A phenylalanine on a surface loop marks this site on RraB, a ribonuclease E inhibitor from Alphaproteobacteria. Beside it lie strands and loops rich in acidic side chains. The binder is a nanobody, numbered sequentially along its chain. Nothing here is measured: every structure and binding effect is a computational prediction.

Target: MTTPAGSLPDYPDDEDGKALRNIALSGSDMSRPMVVDFAIDASSKSIALACLAAIEDAGFEGQLYQDEDDQRWAVYVAIRMIAEYDGIMRTQKILGELVADHGGTPDGWGTFGNVDGAQ

Starting binder: EVQLVESGGGLVQAGGSLRLSCAASGRTSNLATMGWFRQAPGKERTFVARIYLSSGTTYYADSVKGRFTISRDNAKNTVYLQMNSLKPEDTAIYYCAALRYRRGSNLKNYWGQGTQVTVSS

Each mutant is compared with the parent, the best design so far. Mutated residues belong to the binder, and the partners they contact belong to the target.

## Mutant 1

Problem: Does p.Asn30Gly/p.Leu31Ile/p.Asn109Ser affect binding?

Solution: It seems to: predicted binding improves, and this becomes the parent. In CDR1, Gly30 gives up hydrogen bonds to target Tyr65, Asp67, Glu68 and Asp69, while Ile31 stays peripheral. In CDR3, Ser109 loses a bond to Thr111's backbone. These losses do not explain the gain.

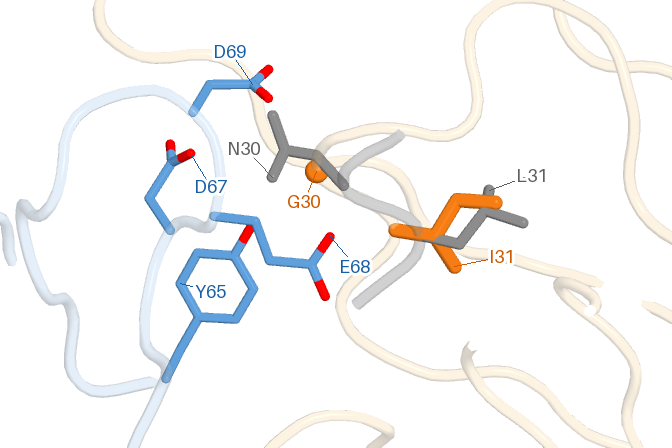
Close-up of p.Asn30Gly/p.Leu31Ile with old side chains gray, new ones orange, and target Tyr65, Asp67, Glu68 and Asp69 blue. Only one of the repeated predictions is pictured each time, with dashes for its possible hydrogen bonds; a bond that most other predictions lack is treated as absent in the text.

## Mutant 2

Problem: Judge p.Thr57Ile/p.Arg103Lys/p.Asn106Tyr: does binding drop?

Solution: Yes, it is predicted to drop. Ile57 in CDR2 cannot hydrogen-bond to target Gln63. In CDR3, Lys103 keeps only Asp41 of arginine's three salt-bridge partners, and Tyr106 trades bonds to Asp16 and Trp109 for contact with Ala19. The thinner polar network may be responsible.

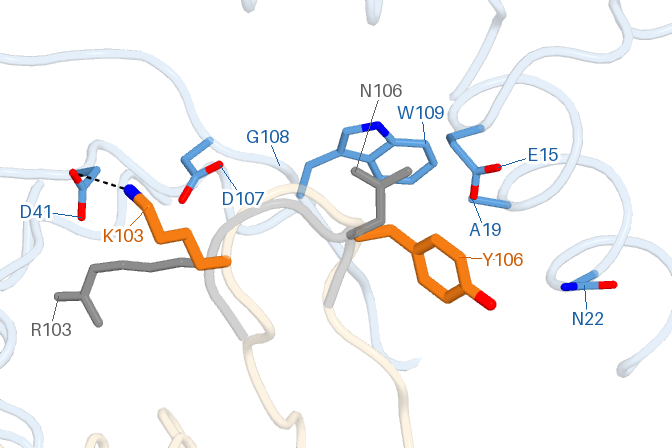
p.Arg103Lys/p.Asn106Tyr beside target Ala19, Asp41 and Trp109.

## Mutant 3

Problem: Suppose p.Ser55Lys/p.Gly104Thr/p.Asn106Trp is introduced. What happens?

Solution: Predicted binding weakens sharply. Lys55 in CDR2 loses the hydrogen bond to target Gln63, Thr104 the backbone bond to Asp107, and Trp106 the bonds to Asp16 and Trp109. The larger side chains may fit these spots poorly.

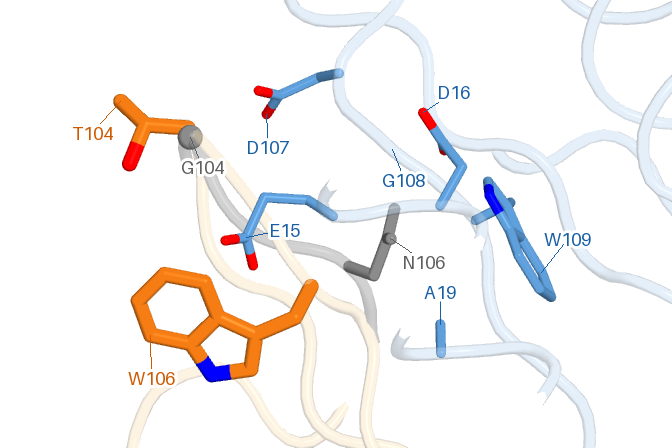
p.Gly104Thr/p.Asn106Trp beside target Asp16, Asp107 and Trp109.

## Mutant 4

Problem: Does p.Arg50Leu/p.Asn106Tyr/p.Leu107Gln make a weaker binder?

Solution: Yes, a much weaker one in the model. Leu50 in CDR2 abandons the salt bridge to target Asp37 and the packing against Phe112. Tyr106 again forfeits its hydrogen bonds, and Gln107 in CDR3 loses backbone pairing with Trp109. Several likely anchors go at once.

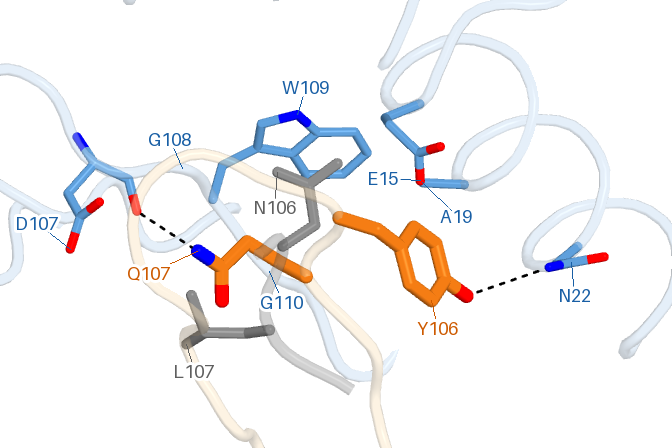
p.Asn106Tyr/p.Leu107Gln beside target Ala19, Trp109 and Gly110.

## Mutant 5

Problem: Is p.Gly30Glu/p.Ser54Lys/p.Leu107Met a neutral change?

Solution: No, it is computed to be detrimental. Glu30 only grazes target Tyr65. Lys54 in CDR2 swaps a hydrogen bond to Gln66's backbone for a salt bridge with Glu68, and Met107 extends to Asp37, Ala39 and Tyr76. Despite the added contacts, the mutant falls short for no clear reason.

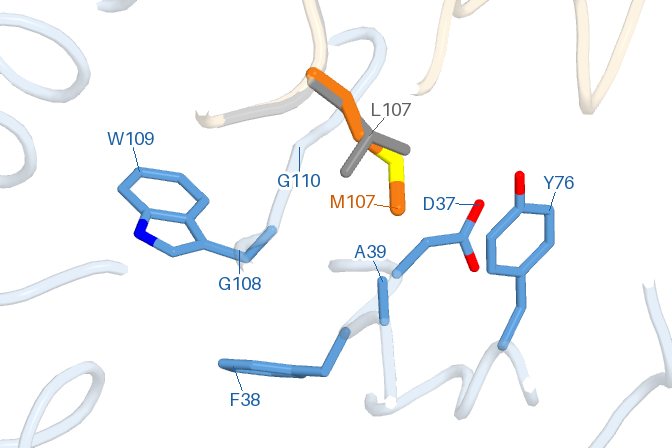
p.Leu107Met beside target Asp37, Ala39, Tyr76 and Trp109.

## Mutant 6

Problem: Does p.Tyr59Glu/p.Arg103Ile/p.Gly104Lys hold the target more firmly than the parent does?

Solution: No, far less firmly, by prediction. Glu59 in CDR2 replaces hydrogen bonds to target Glu61 and Gln63 with a negative charge near Glu61. Ile103 loses all three salt bridges, though Lys104 keeps the backbone bond to Asp107. Repulsion and lost charge pairing are plausible causes.

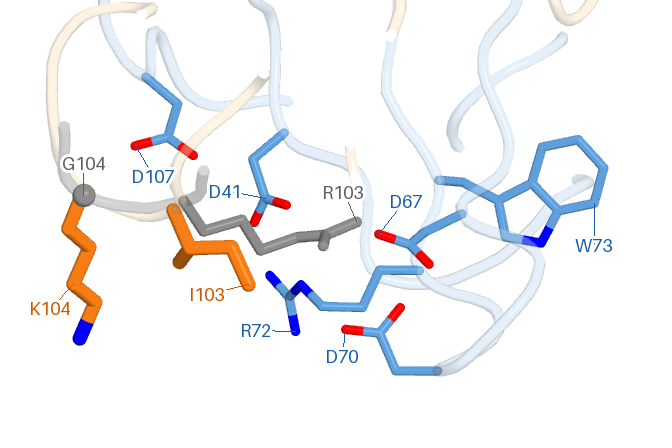
p.Arg103Ile/p.Gly104Lys beside target Asp41, Asp67, Asp70 and Asp107.

## Mutant 7

Problem: Does p.Ser29Asn/p.Ser55Leu/p.Leu99Tyr alter binding?

Solution: It seems to: modelled binding weakens greatly. Asn29 in CDR1 keeps the bond to target Asp69, but Leu55 loses the one to Gln63. Tyr99 in CDR3 adds hydrogen bonds to Asp37 and the backbone around Phe112, while binder Thr33 loses touch with that ring. Crowding is one possible explanation.

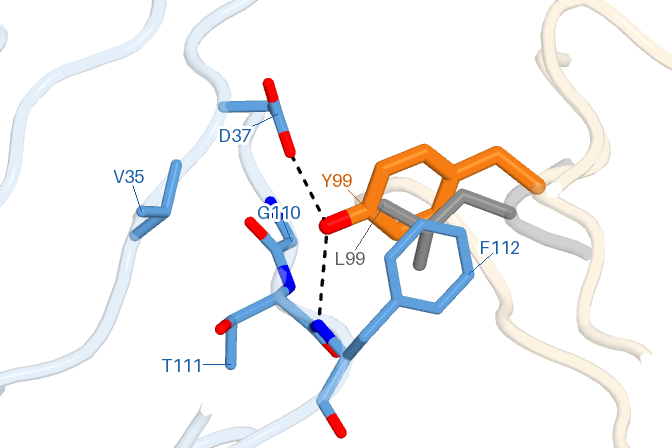
p.Leu99Tyr beside target Asp37, Gly110, Thr111 and Phe112.

## Mutant 8

Problem: With p.Gly30Asn/p.Arg50Pro/p.Ala97Asp, does binding fall?

Solution: Yes, it is predicted to fall steeply, and no reliable bound arrangement emerges. Asn30 restores the starting residue. Pro50 removes the charge that pairs with target Asp37, and Asp97 puts a carboxylate at a CDR3 position that packs against Phe112. Either could be disruptive, but the new contacts are unknown.

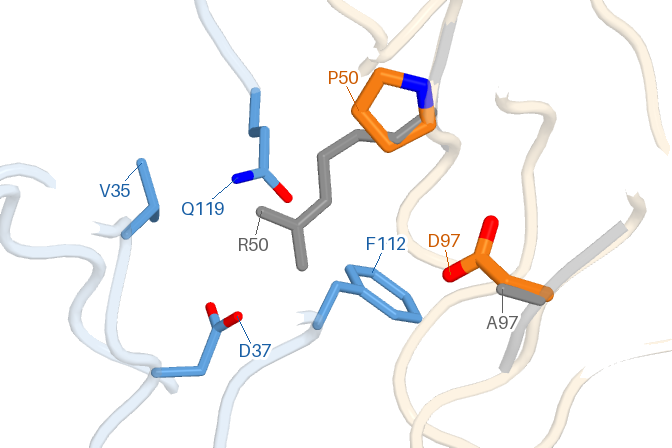
p.Arg50Pro/p.Ala97Asp laid onto the parent's pose, beside target Asp37 and Phe112.

## Mutant 9

Problem: What would p.Gly30Thr/p.Thr57Ile/p.Ala98Asn do to binding?

Solution: It would probably weaken it a great deal. Thr30 and, in CDR3, Asn98 only brush the target. Ile57 still packs against Gln63 but again loses its hydrogen bond, which hardly accounts for so large a decline.

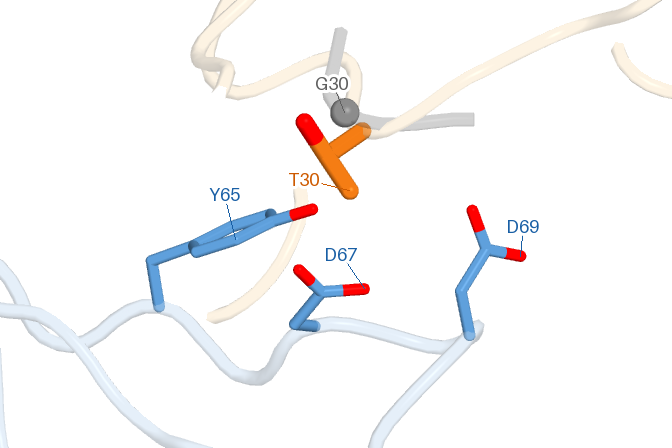
p.Gly30Thr beside target Tyr65, Asp67 and Asp69.

## Mutant 10

Problem: Is the binder weaker with p.Ala32Pro/p.Thr33Ile/p.Met34Val?

Solution: Not weaker, just about equivalent in the model, so the parent stays. In CDR1, Pro32 adds target Tyr65 to its Tyr76 contact, Ile33 adds Asp37 to Phe112, and position 34 remains outside the interface. This aromatic patch seems to tolerate modest nonpolar growth.

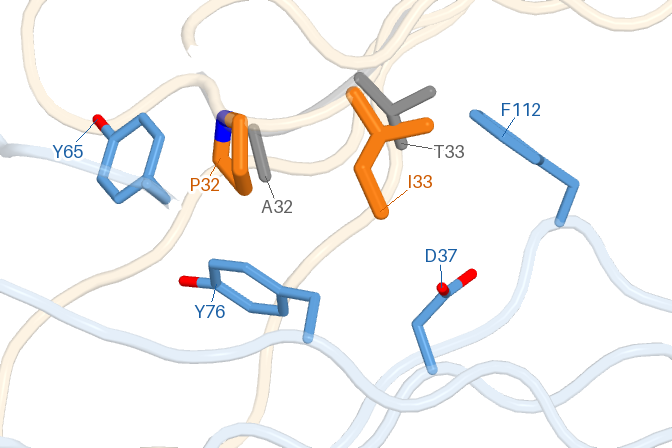
p.Ala32Pro/p.Thr33Ile beside target Asp37, Tyr65, Tyr76 and Phe112.

## Mutant 11

Problem: Is p.Tyr52Ile/p.Ser54Thr/p.Leu107Ile neutral for binding?

Solution: No, it is predicted to be highly detrimental. Thr54 and Ile107 preserve their bonds to the target's backbone. Ile52 in CDR2, however, loses the hydrogen bond to Asp37 and the packing against Tyr76, making the missing tyrosine the likeliest cause.

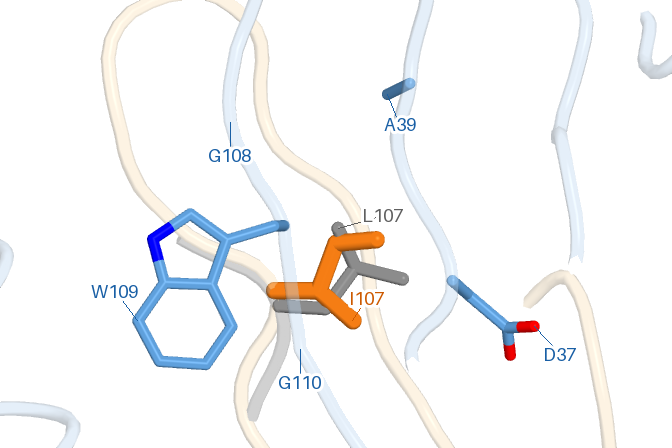
p.Leu107Ile beside target Asp37, Trp109 and Gly110.

## Mutant 12

Problem: Does p.Tyr59Arg/p.Tyr101Lys/p.Asn106His bind more firmly than the parent?

Solution: Yes, more firmly in the prediction, and it becomes the parent. Arg59 trades hydrogen bonds for a salt bridge with target Glu61. Lys101 in CDR3 gains one with Asp107 while still packing against Ala39 and Tyr76. His106 keeps bonds to Asp16 and Trp109's backbone and adds packing against Glu15 and Ala19. Charge complementarity probably helps, though no single mutation can take the credit.

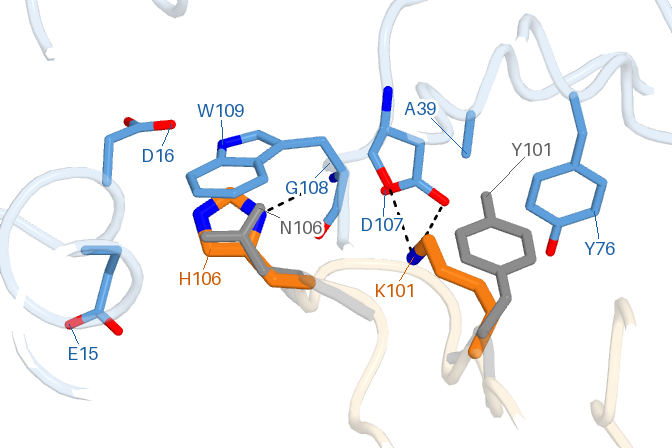
p.Tyr101Lys/p.Asn106His beside target Glu15, Asp16, Asp107 and Trp109.

## Mutant 13

Problem: Does p.Ala97Leu/p.Arg103Lys/p.Ser105Gly affect binding?

Solution: It doesn't appear to, by prediction, and the parent stays. Within CDR3, Leu97 still packs against target Phe112 and position 105 remains marginal. Arg103 bridges only to Asp70 in this parent, and lysine does the same, which may explain the tolerance.

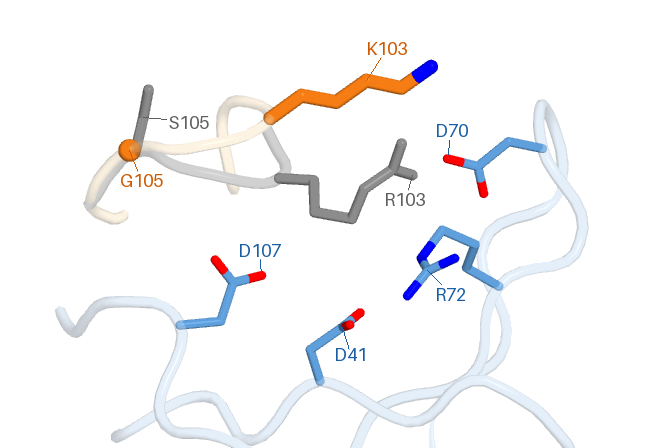
p.Arg103Lys/p.Ser105Gly beside target Asp70, Arg72 and Asp107.

## Mutant 14

Problem: Consider p.Tyr52Thr/p.Ser54Trp/p.Leu107Ile: does binding drop?

Solution: Yes, modelled binding drops. Thr52 loses the hydrogen bond to target Asp37, probably being too short. Trp54 packs more widely but surrenders the bond to Gln66's backbone, and Ile107 exchanges Tyr76 for Asp37. Extra packing apparently fails to compensate.

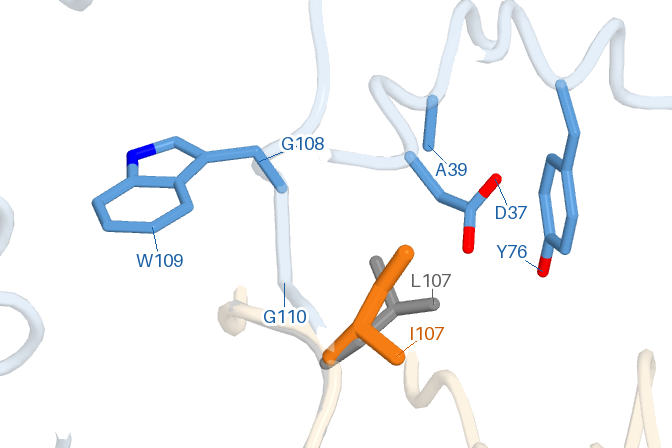
p.Leu107Ile beside target Asp37, Tyr76 and Trp109.

## Mutant 15

Problem: Suppose the binder carries p.Ala98Asp/p.Lys101Ile/p.Ser109Gly. What follows?

Solution: Binding would likely be far weaker. Ile101 packs broadly but loses the salt bridge to target Asp107. Asp98 and Gly109 make little contact, yet Asp98 brings negative charge toward an acidic surface. Both charge changes may hurt.

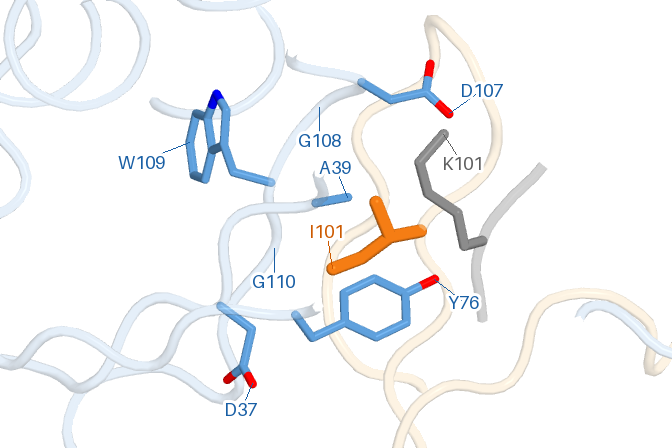
p.Lys101Ile beside target Ala39, Tyr76 and Asp107.

## Mutant 16

Problem: Does p.Ser54Gly/p.Arg59Leu/p.Leu107Asn weaken the binder?

Solution: Yes, it is predicted to be much weaker. Gly54 loses its hold on target Tyr65 and Gln66, and Leu59 loses the Glu61 salt bridge. Asn107 keeps backbone pairing with Trp109 but leaves Tyr76. Each loss could contribute.

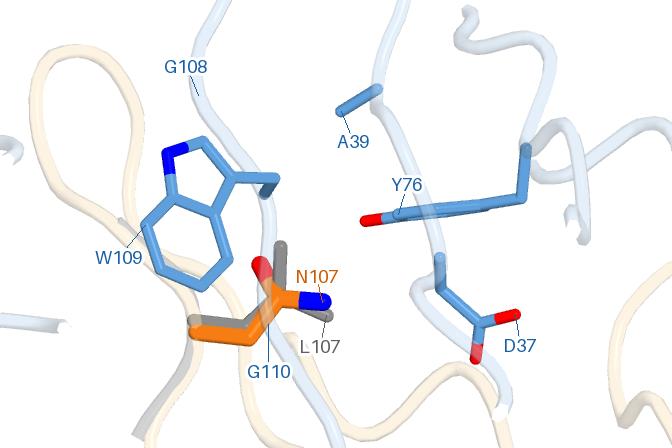
p.Leu107Asn beside target Tyr76, Trp109 and Gly110.

## Mutant 17

Problem: Is p.Ala32Leu/p.Leu99Arg/p.Ser105Lys neutral?

Solution: No, it is strongly detrimental in the model. Leu32 still meets target Tyr76, and Lys105 stays peripheral. Arg99 gains a salt bridge to Asp37, but binder Arg50, which already pairs with that aspartate, loses contact with Phe112. The two arginines may compete for space.

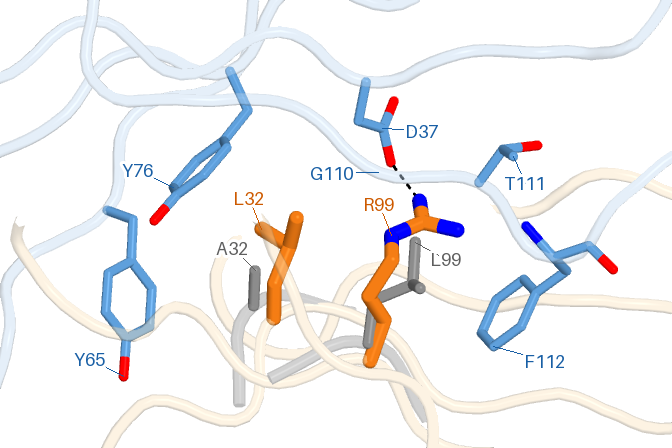
p.Ala32Leu/p.Leu99Arg beside target Asp37, Tyr76 and Phe112.

## The design and its target

The best design is mutant 12, carrying p.Asn30Gly/p.Leu31Ile/p.Tyr59Arg/p.Tyr101Lys/p.Asn106His/p.Asn109Ser. It has a confidently modelled interface and is predicted to bind far better than the starting binder.

Final binder: EVQLVESGGGLVQAGGSLRLSCAASGRTSGIATMGWFRQAPGKERTFVARIYLSSGTTRYADSVKGRFTISRDNAKNTVYLQMNSLKPEDTAIYYCAALRKRRGSHLKSYWGQGTQVTVSS

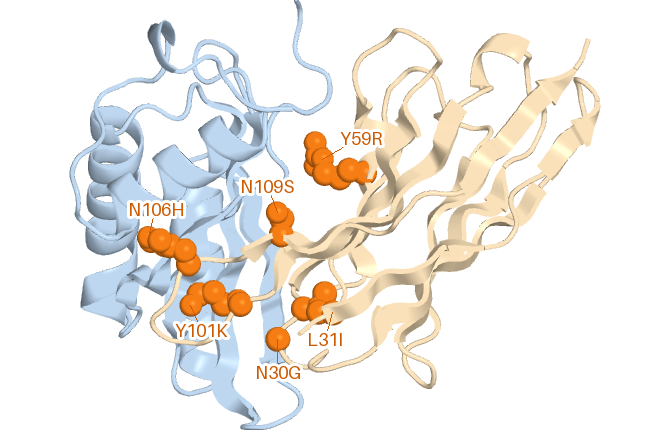
The final complex, with the target pale blue, the binder pale orange and side chains that differ from the start as orange spheres.

Because mutations come in groups, advice on single positions is inferred. The predictions favor positive charges matched to particular acids: binder Arg50 with target Asp37, Arg59 with Glu61, Lys101 with Asp107, and arginine or lysine at 103 with Asp70. Around target Phe112, they favor the packing of binder Thr33, Phe37, Ala97, Leu99 and Trp111.

They also favor keeping the binder's hydrogen bonds: Tyr52 to target Asp37, small hydroxyl residues at 54, 55 and 57 to Gln63 and Gln66's backbone, and histidine or asparagine at 106 to Asp16. Binder Gly104 and Leu107 suit backbone bonding to target Asp107 and Trp109.

The predictions disfavor new acidic residues, tyrosine or arginine at binder position 99, tyrosine or tryptophan at 106, and trading a salt bridge or hydrogen bond for nonpolar bulk.